# Fitting a minibinder to a RelE/ParE family toxin

The surface this binder covers is built from a helix, a short strand and their flanking loops, with aromatic side chains bordered by lysines. It belongs to a RelE/ParE family toxin from a type II toxin-antitoxin system.

Target sequence: MRLFMFTSQAKDDLHAFAGDEAGSKLPSKYAPWGLTGTLGSRESPPHKFPRKAIEQAISTDGFQLWRMKSKG

Starting minibinder, 86 residues: SVEEAIEFFEEYDLPPKQAFNVFIEYMKEEGKDEEKLNEVLKAFLKAAKKKGVKKGVEKTEKYLKKNYPKEKKVIERFIKILKKNQ

Folding the sequences together gives this model.
């Protein structure tokens, strides 16, 4: 499954993985979303993010949300 | 590995259910039973709905630390996300 990476332009530090380039299932509460990258089906997500967990979230919720913890 | 999981949960925030699924994937990489961990997730969601999120997290933490003592550090980091406070 190809993954598409997005960053919210409305909520700082909020990122998502989606299953389509348009991000049609991304939550509208944090729209607009900007496409920042893509991962082929055999490429590893950044920071050892488990691909299987991302794919399960996309299958059930339409997206996987994530953000880096704030450090001042 | 366990070290990678610790680093992940130290650096990132996720919605609780999605964080639980990430935790399960890391534990599966360490050879733990995915179906048993999925039952823990179901029990957490049920307890959080019926008894409140705080009680659900307490029960989940106690169970995980008892059954996976070698993974105590990753469990503690993961539980911090569930304890959330925003």
């Amino acid at each position: 499954m190809r993954l598409f990476m997005f960053t919210s332009q409305a909520k700082d530090d909020l990122h998502a993985f989606a299953g389509d380039e348009a991000g049609s299932k991304l939550p509208s509460k944090y729209a607009p979303w900007g496409l920042t990258g893509t991962l082929g089906s055999r490429e590893s997500p950044p920071h050892k993010f488990p691909r299987k967990a991302i794919e399960q979230a996309i299958s059930t919720d339409g997206f996987q949300l994530w953000r880096m913890k704030s450090k001042g | 590995s366990v070290e990678e999981a610790i680093e992940f949960f130290e650096e990132y925030d996720l919605p609780p259910k999605q964080a639980f699924n990430v935790f399960i994937e890391y534990m599966k990489e360490e050879g733990k039973d995915e179906e048993k961990l999925n039952e823990v997730l179901k029990a957490f969601l049920k307890a959080a709905k019926k008894k409140g999120v705080k009680k659900g997290v307490e029960k989940t933490e106690k169970y995980l630390k008892k059954n996976y003592p070698k993974e105590k550090k990753v469990i503690e980091r993961f539980i911090k996300i569930l304890k959330k406070n925003q």

The binder's first helix lies against the target's K48 and F49. The following loop, binder residues 12 to 15, runs along the target from L65 to M68, and the second helix covers the target's P50 and A53.

Each mutant is made from the best design so far, the incumbent, and compared with it. However plausible they look, all structures and outcomes here are computed, not measured.

## 1. D13N+L14Y

Would D13N+L14Y be a stronger or a weaker candidate for binding the toxin? Weaker, the prediction says. In the starting binder, D13 makes a backbone hydrogen bond with the target's R67, and L14 rests against the target's F49 and W66. The mutant cannot be placed reliably. Tyrosine may be too bulky here, but the lost charge could also matter.

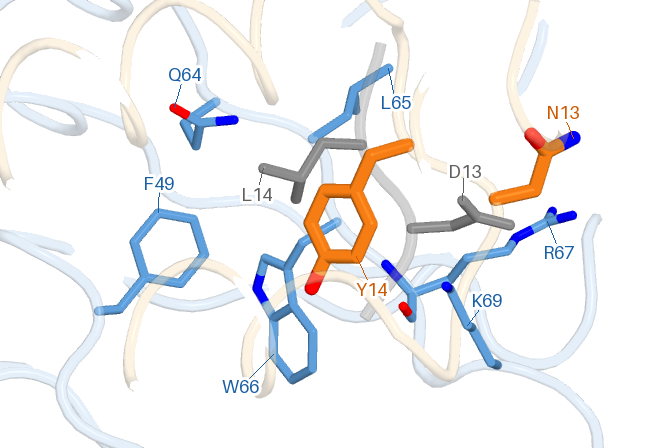
D13N+L14Y laid onto the earlier pose, with old side chains gray, new ones orange and target residues, including F49, W66 and R67, blue. Each close-up shows one of several predicted models, with close polar atoms joined by dashes; the description keeps to bonds found in a majority of the models.

## 2. E11K

How does E11K alter the way the binder recognises the target? Predicted recognition improves, and this mutant becomes the incumbent. Position 11, at the end of the first helix, hydrogen-bonds to the target's K69 through the backbone with either side chain. That unchanged contact does not explain why reversing the charge helps.

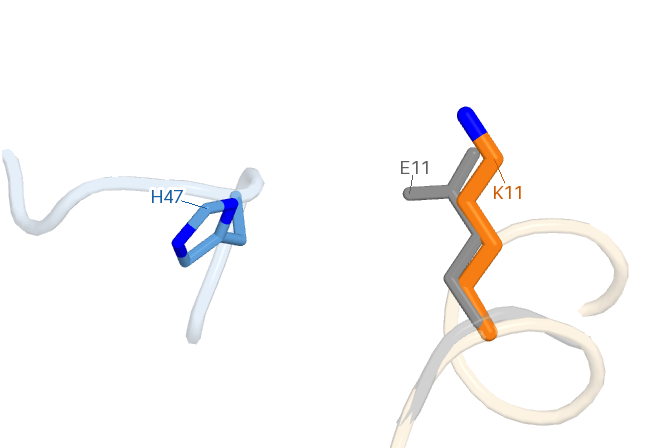
E11K beside the target's H47.

## 3. E4Y+K11P

If the incumbent acquires E4Y+K11P, which way does binding move? Sharply downward, by prediction. Tyrosine cannot make E4's salt bridge to the target's K48, while proline may distort the backbone where K11 bonds to the target's K69. Either could be responsible, and no dependable bound structure emerges.

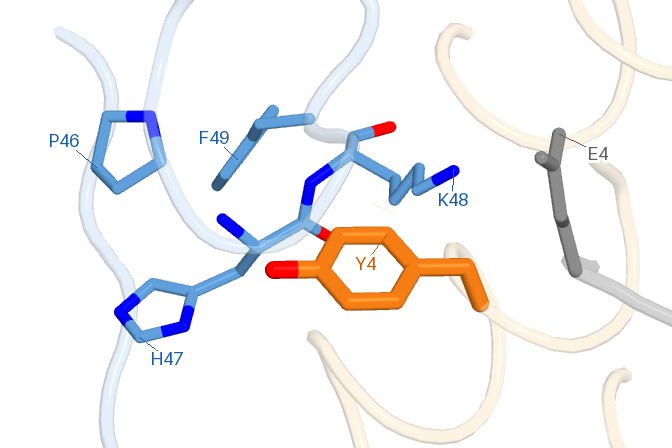
E4Y superimposed on the earlier pose, near the target's H47, K48 and F49.

## 4. D13E+E25L

Does D13E+E25L make a stronger or a weaker candidate? A weaker one, as modelled. E13 keeps aspartate's contacts with the target's R67 and K69. On the second helix, L25 still meets the target's K52 and A53 but loses P50, and the binder's V22 slips off the target's F49. Looser packing may be the cost, though neither substitution can be singled out.

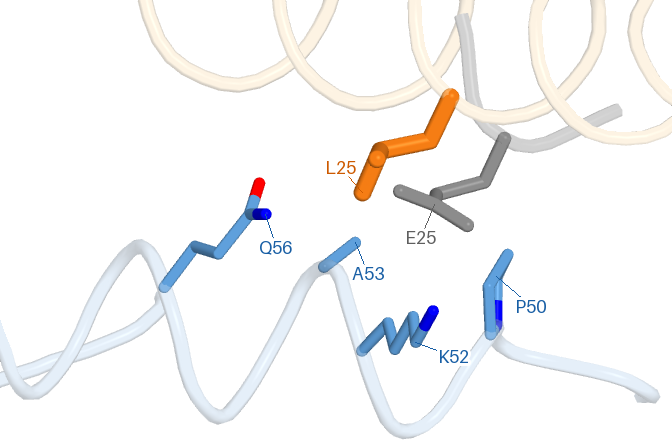
E25L with the target's P50, K52, A53 and Q56.

## 5. K11D+E25K

What does K11D+E25K do to recognition? It is predicted to worsen greatly. Position 11, by the target's K69, turns acidic again, and position 25 puts a positive charge where glutamate lay against the target's K52. Repulsion there is a reasonable guess, but the mutant's placement is too uncertain to check.

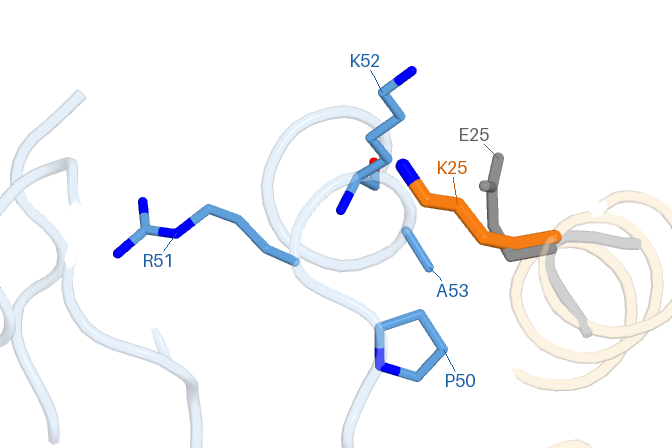
E25K overlaid on the earlier pose, with target residues P50 to A53.

## 6. F9P

Where would binding go with F9P? Far downward, the calculation suggests. F9 sits in the binder's first helix and hydrogen-bonds through its backbone to the target's K69. Proline lacks the amide hydrogen a helix relies on, so it probably disrupts this segment. The mutant finds no convincing position on the toxin.

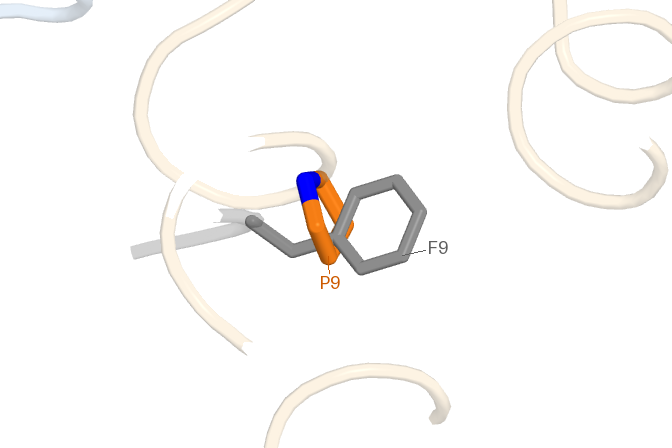
F9P, with no target residue near enough to be drawn.

## 7. L14G

Is L14G a stronger or a weaker candidate? Much weaker, by prediction. Glycine gives up leucine's contacts with the target's F49 and W66 and only grazes L65. The binder's Y12 gains a hydrogen bond to the target's Q64 but loses hold of H47, and the binder's F9 loses its bond to the target's K69. Leucine appears to anchor the whole loop.

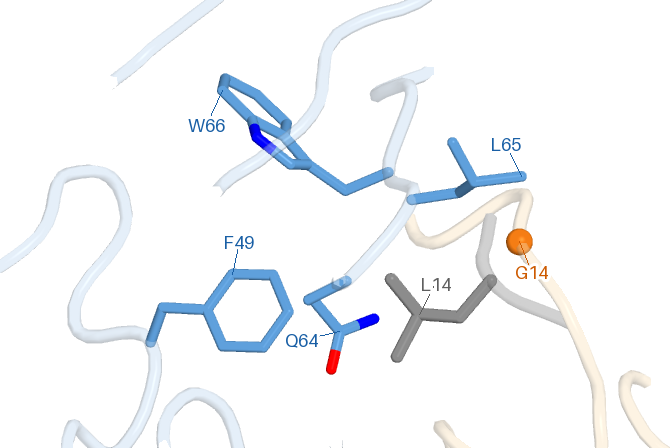
L14G among the target's F49, Q64, L65 and W66.

## 8. F8V+E25Q

How does recognition respond to F8V+E25Q? In the model it deteriorates badly. F8 lies against the target's F49, whereas the smaller valine merely brushes H47 and K48. Q25 keeps glutamate's packing and adds a hydrogen bond to the target's Q56, but the binder's V22 and Q18 lose the target's F49 and A57, respectively. Uncovering F49 is a plausible cause, although the substitutions are not tested apart.

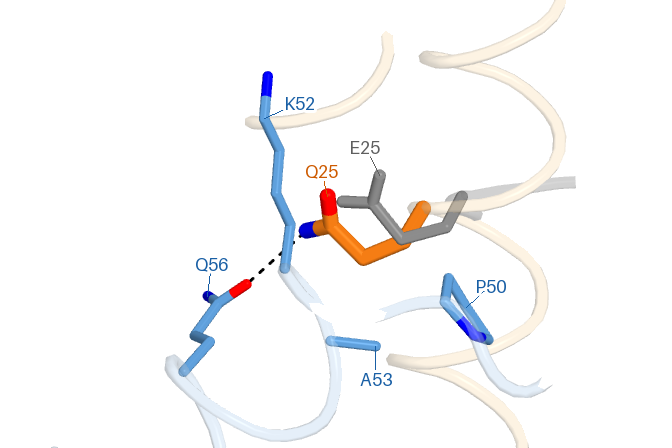
E25Q facing the target's P50, K52, A53 and Q56.

## 9. L14V+Y26Q

Suppose the incumbent takes on L14V+Y26Q: which way does binding go? Steeply down, it is predicted. Valine has less reach than leucine toward the target's F49 and W66. Glutamine replaces a tyrosine that covers the target's P50 and bonds to the backbone of K48. Both shed hydrophobic surface, which may explain the drop, but there is no trustworthy complex to inspect.

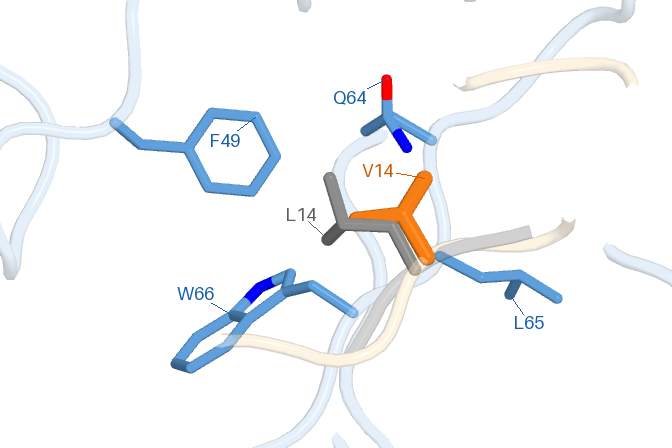
L14V set onto the earlier pose, by the target's F49, Q64, L65 and W66.

## 10. V22H+Y26R

Would V22H+Y26R bind more strongly or more weakly? More weakly, the model suggests. H22 keeps the target's F49 and P50 and adds A53, while R26 reproduces tyrosine's contacts with the target's K48 and P50. Elsewhere, the binder's E4 loses its salt bridge to K48, and its E25 leaves P50. Larger polar side chains may fit this patch less comfortably.

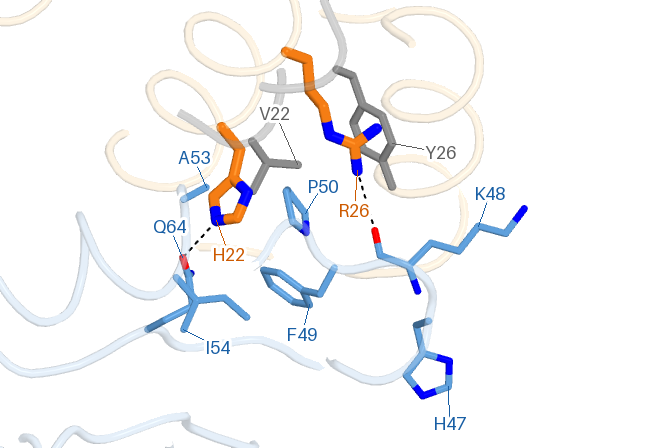
V22H+Y26R around target residues including K48, F49, P50 and A53.

## 11. K17H+Y26F

How does K17H+Y26F change recognition? Computed recognition improves, and both substitutions join E11K in the incumbent. K17 hardly reaches the target's D61, whereas H17 hydrogen-bonds to it. F26 stays on the target's P50, giving up tyrosine's bond to the K48 backbone.

The binder's D13 also gains a salt bridge to the target's K69, and the binder's N21 gains hydrogen bonds to the target's Q56 and A53 backbone. This richer polar network may outweigh the lost hydroxyl, with the credit belonging to the pair.

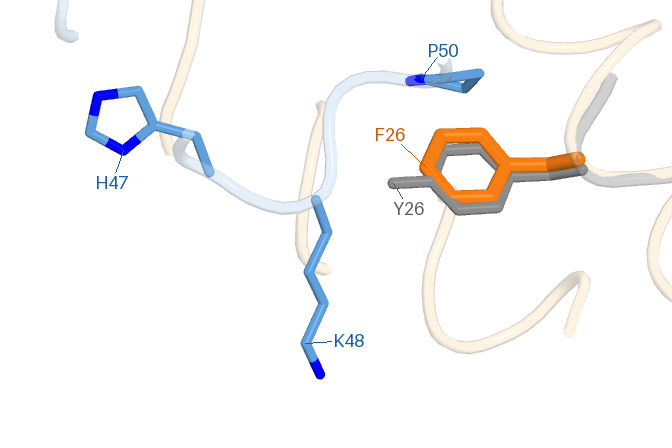
Y26F next to the target's H47, K48 and P50.

## 12. Y12I+P15E

With Y12I+P15E added, which direction would binding take? Downward, by prediction. I12 keeps tyrosine's packing against the target's H47, W66 and M68 without the hydrogen bond to H47. E15 only skims the target's L65, where proline sat snugly. The binder's F8 picks up H47, but its N21 and V22 lose their links to the target's Q56 and F49, suggesting a less settled second helix.

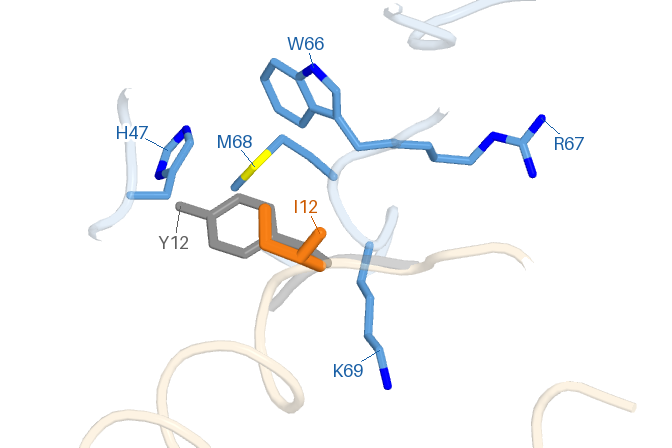
Y12I with the target's H47, W66 and M68.

## 13. P15A+E34R

Is P15A+E34R a stronger or a weaker prospect? Far weaker, as computed. Alanine loses proline's contact with the target's L65. In the binder's third helix, arginine brings a positive charge close to the target's K52, which glutamate only just reached. Lost packing and charge repulsion could both contribute.

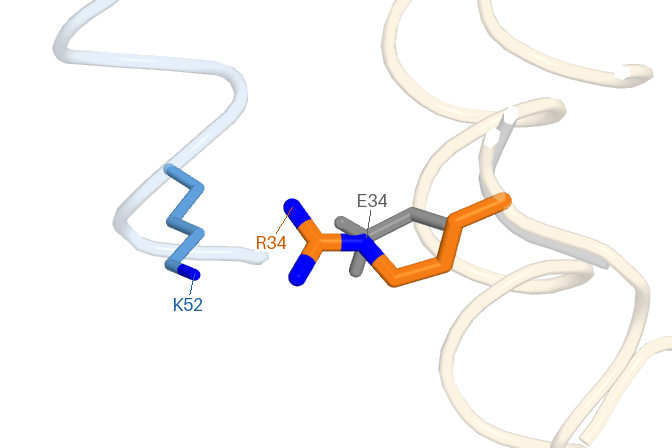
E34R near the target's K52.

## 14. Y12I+L45K

What happens to recognition with Y12I+L45K? It is predicted to worsen. I12 again keeps its packing but not its hydrogen bond, and the binder's F8 and K11 both gain contact with the target's H47. The binder's L45 has no lasting target contact, while K45 lightly touches the target's T60. The contacts do not explain the decline; perhaps lysine unsettles the binder's third helix.

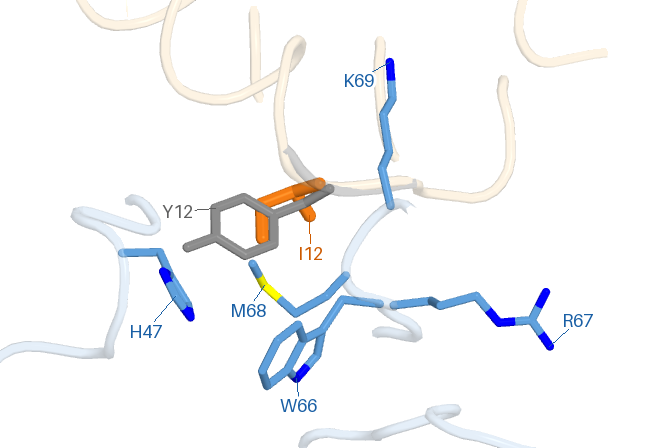
Y12I alongside the target's H47 and W66 to K69.

## 15. Y12I

If the incumbent acquires only Y12I, where does binding move? Probably nowhere: the prediction is about flat, and the incumbent stays. Isoleucine still covers the target's H47, W66 and M68, and the binder's F8 gains contact with H47, so tyrosine's hydrogen bond looks dispensable. This points to P15E and L45K as the liabilities in mutants 12 and 14.

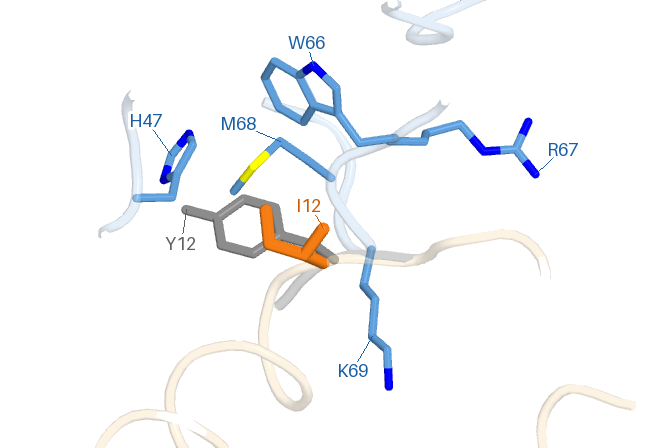
Y12I against target residues including H47, W66 and M68.

## 16. Y12I+K32N

Would Y12I+K32N be a stronger or a weaker candidate? Stronger, the model indicates, and both substitutions are carried forward. I12 packs as before, and the binder's K11 gains contact with the target's H47. Since Y12I alone is neutral, K32N seems to make the difference, at least alongside isoleucine. Yet this loop position has no stable target contact as either residue, so the reason remains unclear.

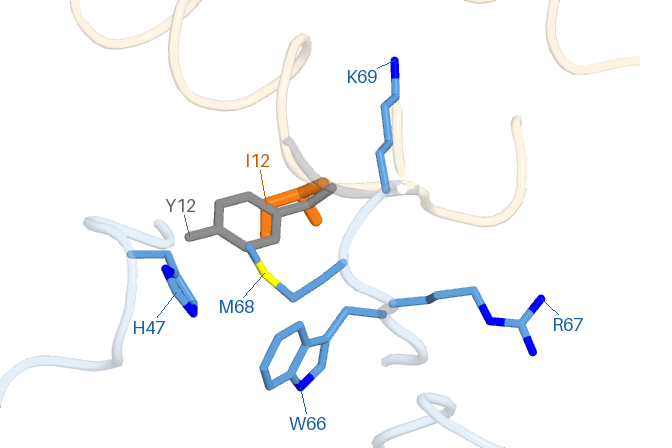
Y12I near the target's H47, W66, R67, M68 and K69.

## 17. P15E+A19M

How does P15E+A19M affect recognition? Predicted recognition falls a long way. Glutamate again keeps only a glancing contact with the target's L65, and position 19 does not engage the target before or after. The binder's Q18 loses its bond to the L65 backbone, while its E4 and K11 lose packing with the target's K48 and H47. Removing proline is a recurring suspect, though methionine may add to the harm.

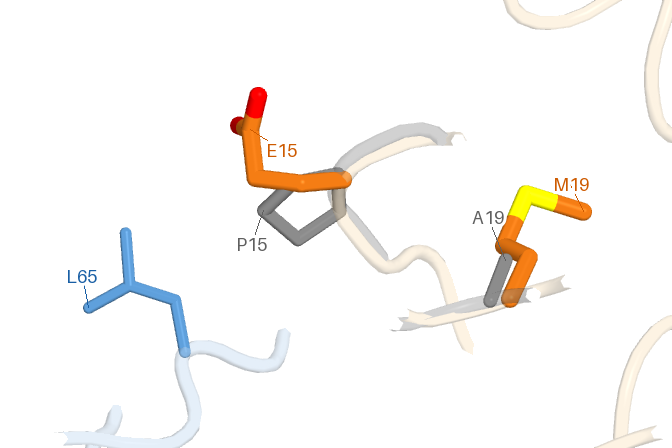
P15E+A19M with the target's L65.

## 18. L14F

Should the incumbent take on L14F, which way would binding move? Strongly downward, by prediction. Phenylalanine meets the target's F49 and W66 just as leucine does, but the binder's K11 loses the target's H47, and the binder's N21 loses its bond to the target's Q56. These changes seem small for such a drop; the larger ring may push the binder out of its best fit.

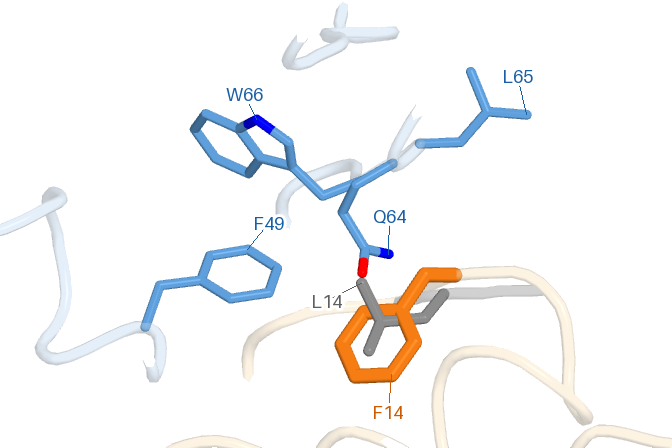
L14F amid the target's F49, Q64, L65 and W66.

## What the toxin wants from a binder

The best design is mutant 16, carrying E11K+Y12I+K17H+Y26F+K32N. It is predicted to bind far better than the start, with a confidently modelled interface.

Final sequence: SVEEAIEFFEKIDLPPHQAFNVFIEFMKEEGNDEEKLNEVLKAFLKAAKKKGVKKGVEKTEKYLKKNYPKEKKVIERFIKILKKNQ

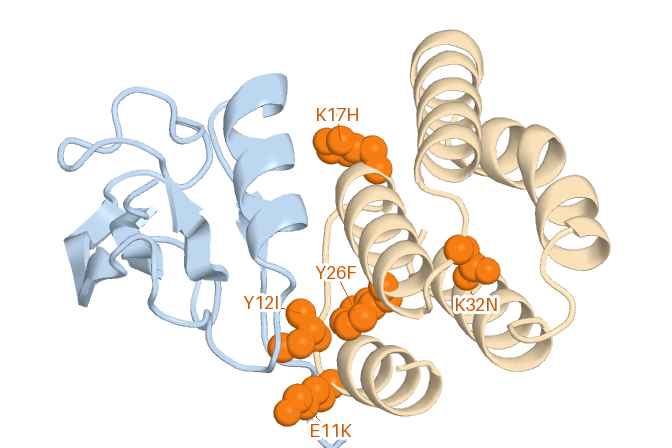
The final complex, with the target pale blue, the binder pale orange and side chains that differ from the start as orange spheres.

The predictions favor a closely fitted binder loop. Position 14 wants leucine against the target's F49 and W66, since glycine and phenylalanine each fare much worse. Proline is preferred at 15, on the target's L65, and position 12 accepts either tyrosine or isoleucine. Backbone hydrogen bonds from binder positions 9, 11 and 13 fasten this region to the target's R67 and K69, with lysine favored over glutamate at 11.

On the helices, the favored design keeps hydrophobic F8, V22 and F26 over the target's F49 and P50. Polar side chains surround them: the binder's H17 and Q18 bond to the target's D61, its N21 and E25 to the target's Q56, and its E4 to the target's K48. These preferences are less certain, because they rest on paired substitutions or on contacts alone. Away from the interface, N32 appears helpful and L45 worth keeping.

The predictions argue against proline in the first helix, resizing L14, replacing P15, uncovering the target's F49, and bringing new positive charge near the target's K52.